# Shaping a Minibinder Against a Bacterial Deaminase-Reductase Domain

A helical tyrosine, with hydrophobic side chains and charged groups nearby, marks this site on a bifunctional deaminase-reductase C-terminal domain-containing protein from Patescibacteria.

Target sequence: MKVILYIATSINGYITYGLENSDWVSKIDWQEFDALKNRCGVLVMGRKTFYQAGSNFPYKGALNIVMTHNTELLRNEIANALFTDRTPKEVIKLCEEKGFKELMLVGGMELNTSFLKDNLIDEIWLSIHPLLIGDGLSLVQKFDYFKDLEFLGLKQLDQGLVQLKYKVK

Starting 63-residue minibinder: GLEEERELEDMIYTNVILAKIKIKQRREAGDHGPMSEDEQAHLNRAAELRKELEAARAARAAQ

Folding the sequences together gives this model.
């Protein structure tokens, strides 16, 4: 199982404007998001990312997993979706049992951090948007160590977007 | 308090969104009939939570 963190950022490393605003994410990045989603066949998000998706949820062409402890969500069945209180390792195991080979992790900050702390992220695909965000959430919460990354490549997209790909060592 | 009100707001939004998603999926599957019991239950739950939110706001304002 390969876990790919796919995330849109500003040049200065924020993934939201304020606590939850992602309206600045370009349509071109959405097209790249859809391509990886269709390739992986499964994506994993937190509760706040689910709220941001709103009535666009579930994203078509994939199993959508929402990791949450919210009991209102956990009681519900929606086609092509799973609400779960499983841990990151348990979610990966479930996806392996279902025959998926790649898992698309799409945030937010707290969920990314929980996967990172358990060394469960294999690659980071970072879509850098040509803007600065003055106040927002970072890719991950603070932690007291560093991780080396191996550069895998880049893709220059229209409208000044650059997608960087790194392997987590 | 304010934490209770925020949790109620989140629960209201959750139920509204779940209803919208379920209605959309049912209509995409060709069922254009009236709301299901499950869809209506989400709207009823949201309405009850709105009453709780109003009561919590009134109690805080009275302090």

All structures and binding changes here are computed from modelled interfaces, not measured. Each mutant is made from, and compared with, the baseline: the best design so far. Mutated binder positions 10 to 28 lie in helix 1, and 40 to 45 in helix 2.

## D10G, L18F, E28Q

Would D10G, L18F and E28Q disrupt binding?

Prediction: Yes, severely. Gly10 and Gln28 give up salt bridges to target Arg47 and Lys60. Phe18 reaches additional target residues, Phe50 and Ile78, but the wider packing apparently cannot compensate.

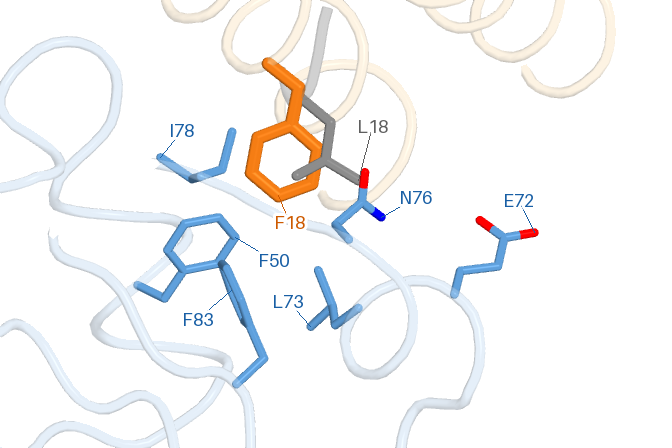
L18F near target Phe50, Leu73 and Phe83, with the old side chain gray, the new orange and target residues blue. These views use one predicted model apiece and draw its polar contacts as dashes; the discussion ignores those that don't recur across predictions.

## T14A, I17T, K22R

Should T14A, I17T and K22R be avoided?

Prediction: No, they boost binding and become the baseline. Ala14 packs against target Tyr51 instead of hydrogen-bonding to it, while binder Asp10 gains hydrogen bonds to Tyr51 and Asn70. Position 17 shifts from target Gly54 to Phe50 and Tyr51, and Arg22 adds a bond to the target's Glu77 backbone. Smaller side chains may let the helix settle closer.

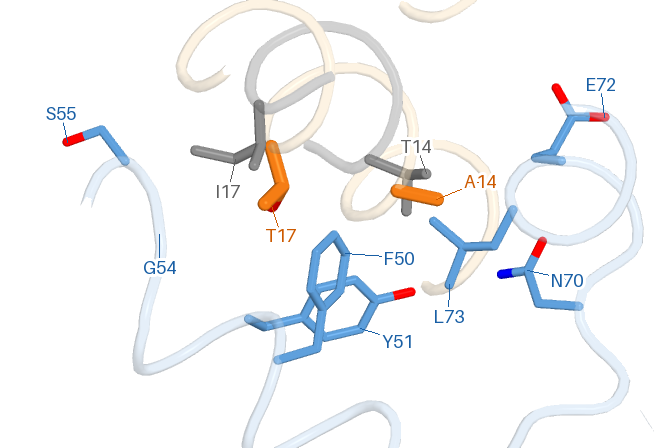
T14A and I17T beside target Phe50, Tyr51 and Leu73.

## D10A, K24R, E28R

Do D10A, K24R and E28R strengthen binding?

Prediction: No, binding gets much weaker. Ala10 loses the polar links to target Arg47, Tyr51 and Asn70, although binder Glu7 picks up Arg47. Arg24 bonds to the target backbone at Phe57 instead of Ser55, and Arg28 probably repels target Lys60.

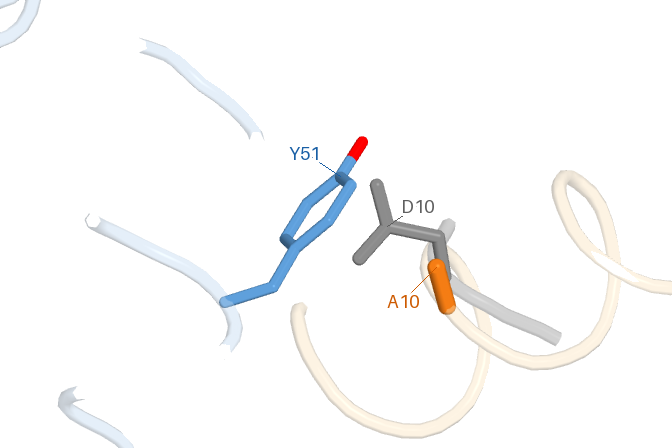
D10A beside target Tyr51, with the old binder laid onto the new pose.

## E28S, R45I

Do E28S and R45I compromise recognition of the target?

Prediction: Yes, recognition suffers. Ile45 cannot keep arginine's salt bridge to target Glu72. That seems the likelier cause, since binder Glu28 only grazes target Lys60 in this baseline.

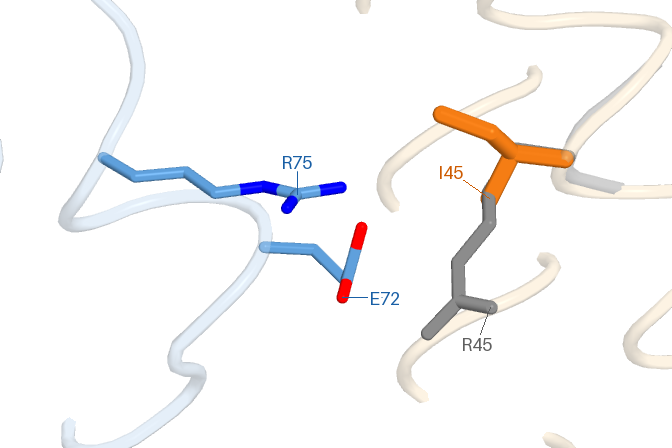
R45I near target Glu72 and Arg75.

## K20W, K24H, H42Q

Quick question: do K20W, K24H and H42Q improve binding?

Prediction: No, the mutant binds worse. His24 still rests against target Ser55 but loses hydrogen bonds to its backbone and to Asn56. Trp20 finds no lasting partner, and Gln42's new bond to target Asn76 appears insufficient.

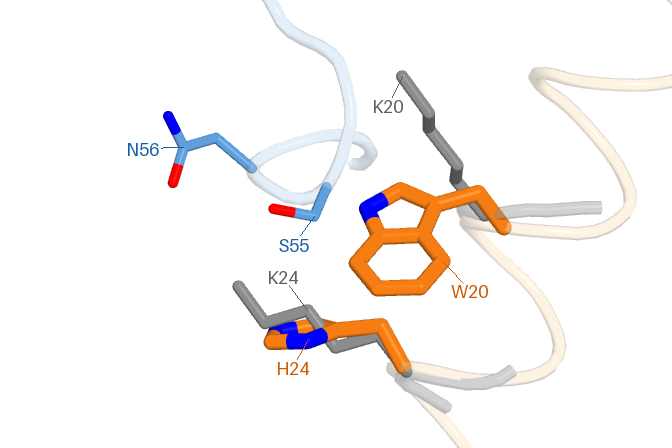
K24H and K20W near target Ser55 and Asn56.

## T17M, K20T, R22N

Hypothetically, would T17M, K20T and R22N make binding worse or better?

Prediction: Far worse. Met17 extends to target Gly54, while Thr20 gives up only a faint contact. The shorter Asn22 loses hydrogen bonds to target Asn76 and Glu77, a plausible source of the decline.

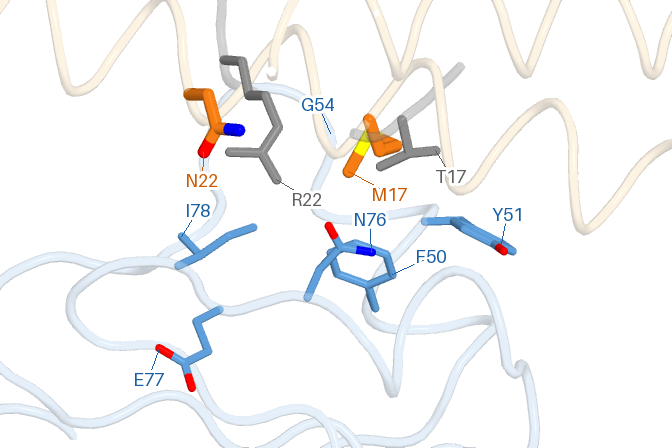
T17M and R22N with target Tyr51, Gly54, Asn76 and Glu77.

## M11L, L18W

Would M11L and L18W disrupt binding?

Prediction: Yes, badly, and no reliable bound arrangement emerges. In the baseline, Met11 lies against target Glu72, and Leu18 against target Leu73, Asn76 and Phe83. Tryptophan may be too bulky there, but its contacts cannot be judged.

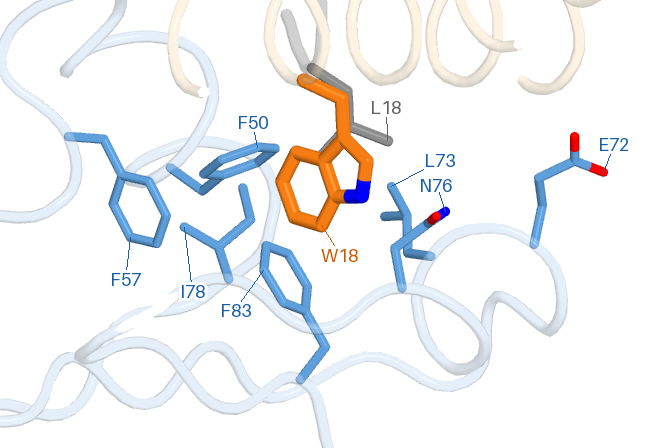
L18W with target Phe50, Leu73 and Phe83.

## Y13R, T17I, R22K, Q40R

Should Y13R, T17I, R22K and Q40R be avoided?

Prediction: Yes, binding drops, despite a salt bridge from Arg13 to target Glu20. Ile17 and Lys22 restore starting residues, regaining target Gly54 but losing the bond to its Glu77 backbone. With Arg40 off the interface, these reversions are reasonable suspects.

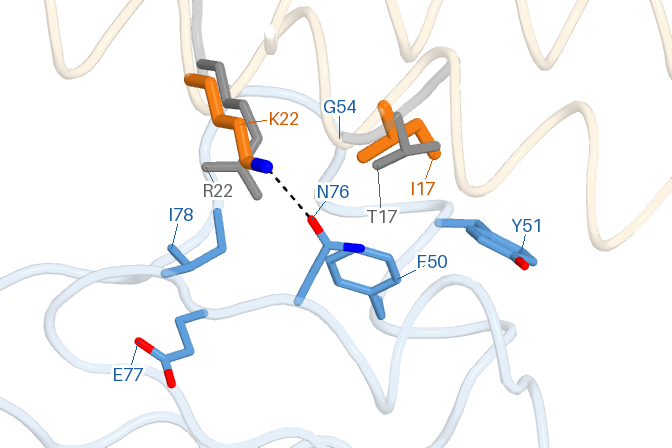
T17I and R22K with target Gly54, Asn76 and Glu77.

## A14Q, L18F, K20R, R45A

Do A14Q, L18F, K20R and R45A strengthen binding?

Prediction: No, it weakens greatly, leaving the binder's placement uncertain. Gln14 and Phe18 may crowd the surface around target Leu73, and Ala45 has no charge to pair with target Glu72.

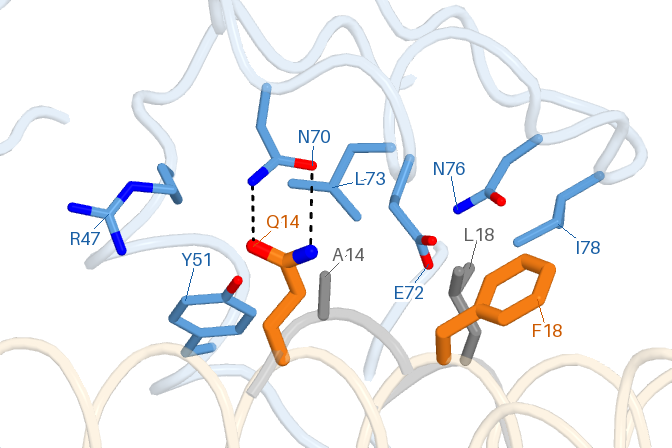
A14Q and L18F with target Tyr51, Leu73 and Asn76.

## M11H, L18M

Do M11H and L18M compromise recognition?

Prediction: No, recognition is about the same, and the baseline stays. His11 retains contact with target Glu72. Met18 keeps leucine's partners and adds target Ile78, which binder Ile21 releases. A flexible chain seems to fit here more readily than a ring.

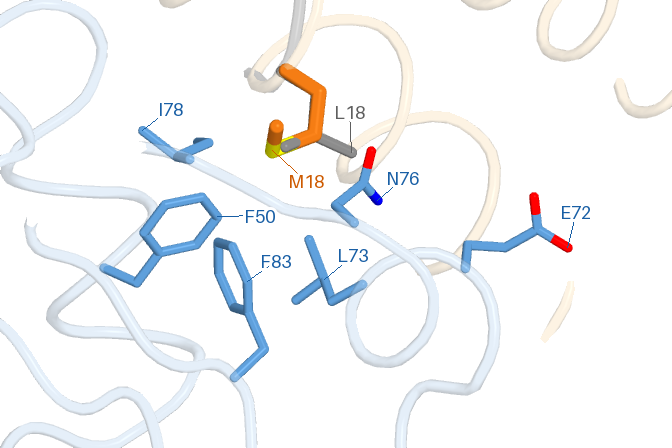
L18M among target Leu73, Asn76, Ile78 and Phe83.

## Y13A, K24L, E28D, R45M

Quick question: do Y13A, K24L, E28D and R45M improve binding?

Prediction: No, binding is far worse, with no dependable pose to explain it. Plausibly, Ala13 offers target Tyr51 less surface, while the Leu24 and Met45 side chains cannot maintain polar links to target Ser55, Asn56 and Glu72.

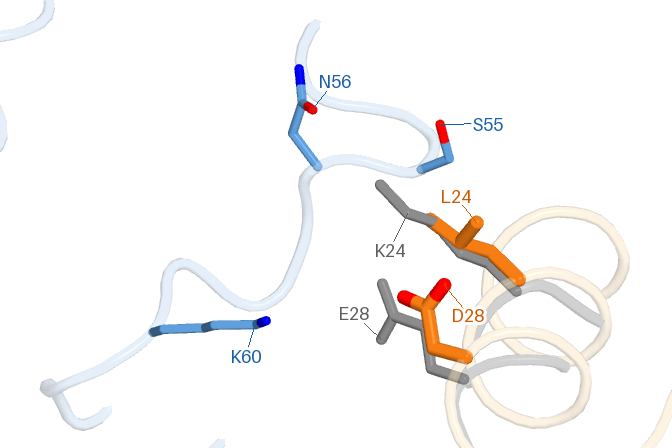
K24L and E28D with target Ser55, Asn56 and Lys60.

## M11D, Y13M

Hypothetically, would M11D and Y13M make binding worse or better?

Prediction: Better, and both enter the baseline. Asp11 hydrogen-bonds to target Asn70, while Met13 preserves packing against target Tyr51. The contacts explain this only partly: Asp11 sits near the like-charged target Glu72, Asp10's backbone releases target Asn70, and Lys24 releases target Asn56.

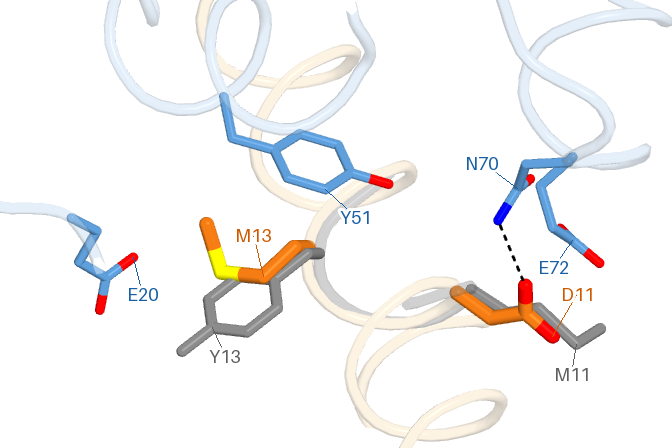
M11D and Y13M beside target Tyr51, Asn70 and Glu72.

## D10Y, N15S, R22S, R45K

Would D10Y, N15S, R22S and R45K disrupt binding?

Prediction: Yes, severely. Tyr10 bonds to target Lys48 but forfeits the salt bridge to Arg47, and Ser22 loses target Asn76. Ser15 still bonds to target Glu72, whereas Lys45 scarcely reaches it, suggesting that positive charge alone does not replace arginine.

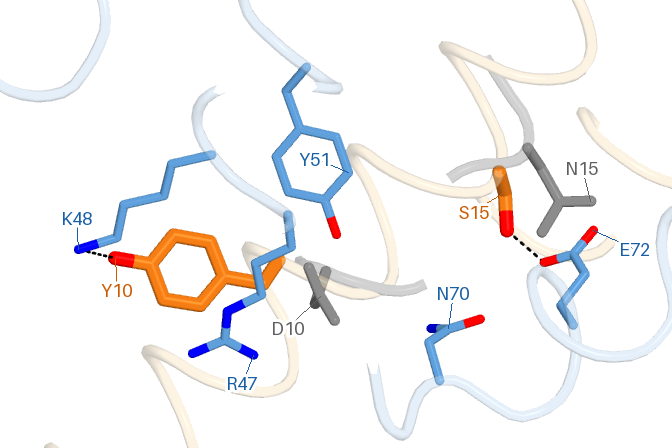
D10Y and N15S with target Arg47, Lys48 and Glu72.

## D10S, M13R, A14G, Q25N

Should D10S, M13R, A14G and Q25N be avoided?

Prediction: Yes, binding drops sharply. Ser10 holds target Tyr51 but loses Arg47 and Asn70. Gly14 gives up packing against target Tyr51 and Leu73 and may loosen the helix. Arg13 pairs with target Glu20 without rescuing the mutant, and Asn25 remains peripheral.

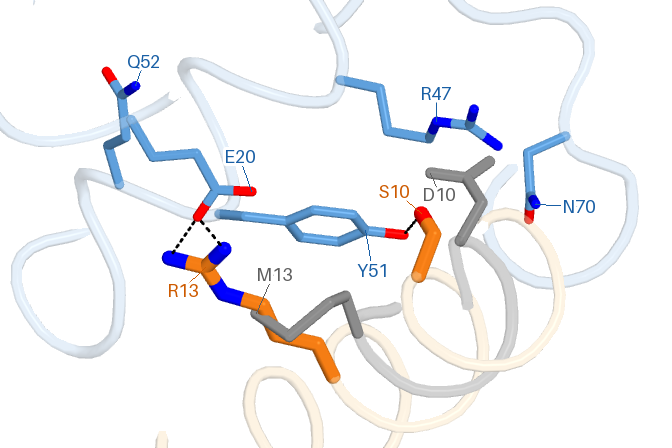
D10S and M13R with target Glu20, Arg47 and Tyr51.

## A19L, I21V, K24Q, N44D

Do A19L, I21V, K24Q and N44D strengthen binding?

Prediction: Yes, and all four join the baseline. The smaller Val21 keeps target Phe57 and Ile78 but leaves Phe50, while binder Leu18 gains Phe50 and Ile78, perhaps a snugger fit. Gln24 loses a hydrogen bond to target Ser55 yet still touches it, joined by binder Lys20. Leu19 and Asp44 make no lasting target contact.

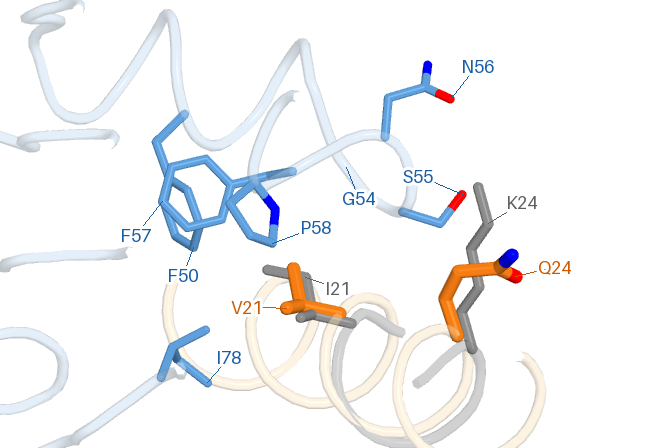
I21V and K24Q near target Phe50, Ser55, Phe57 and Ile78.

## V21Y, E28A, R45T

Do V21Y, E28A and R45T compromise recognition?

Prediction: Yes, heavily. Tyr21 bonds to the target backbone at Phe50 and Gly54, but binder Leu18 loses its hold on Phe50. Ala28 and Thr45 also remove the baseline's salt bridges to target Lys60 and Glu72, so the ring cannot be singled out.

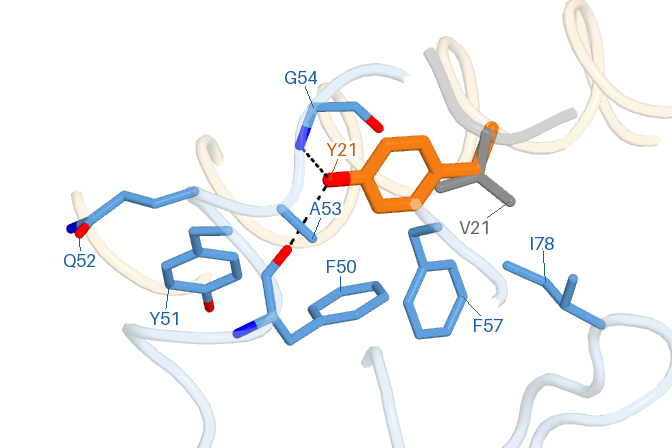
V21Y among target Phe50, Gly54 and Phe57.

## D10N, V21T, E28L

Quick question: do D10N, V21T and E28L improve binding?

Prediction: No, the mutant binds far worse. Thr21 keeps valine's packing and adds a bond to the target's Gly54 backbone. However, Asn10 retains only its backbone bond to target Tyr51, and Leu28 loses target Lys60. Because asparagine resembles aspartate in shape, the missing charge probably matters.

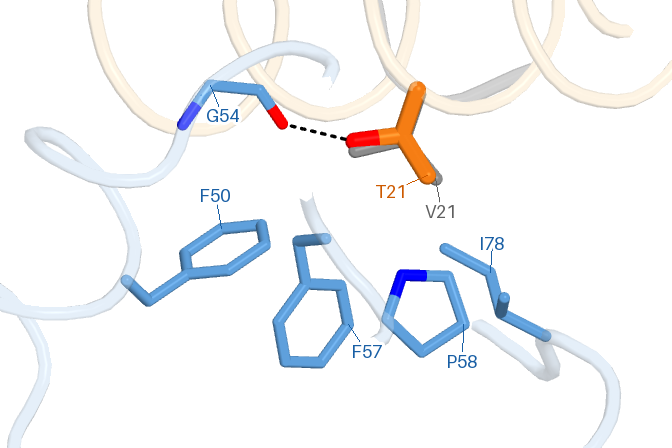
V21T near target Gly54, Phe57 and Ile78.

## What this target wants

The best design carries M11D, Y13M, T14A, I17T, A19L, I21V, K22R, K24Q and N44D. It is predicted to bind far better than the start, through a confidently modelled interface.

Final sequence: GLEEERELEDDIMANVTLLKVRIQQRREAGDHGPMSEDEQAHLDRAAELRKELEAARAARAAQ

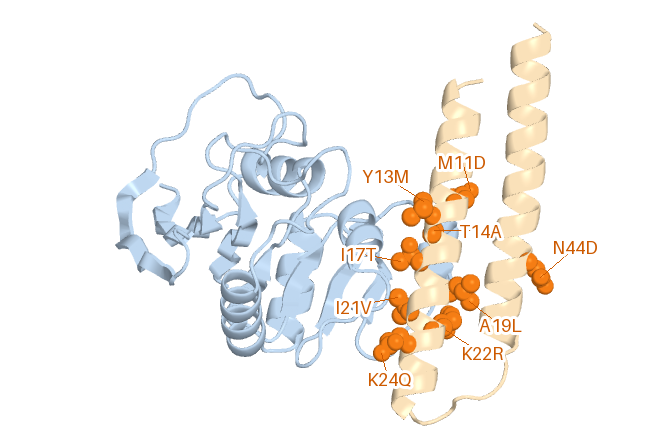
The final complex, with the target pale blue, the binder pale orange and mutated side chains as orange spheres.

Mutations always come in groups here, so individual roles are inferred. The predictions favor two charged binder anchors: Asp10 for target Arg47, Tyr51 and Asn70, and Arg45 for target Glu72. Every mutant replacing either fares worse. Supporting polar links run from binder Asp11, Asn15, Arg22 and Glu28 to target Asn70, Glu72, Asn76 and Lys60, respectively.

For packing, the predictions favor small Ala14 and Thr17, alongside Met13, around target Tyr51, and aliphatic Leu18 and Val21 against the target's Phe50, Phe57, Leu73, Ile78 and Phe83. They argue against aromatic rings at binder positions 18 and 21, short side chains at 22, and trading either anchor for extra contacts elsewhere.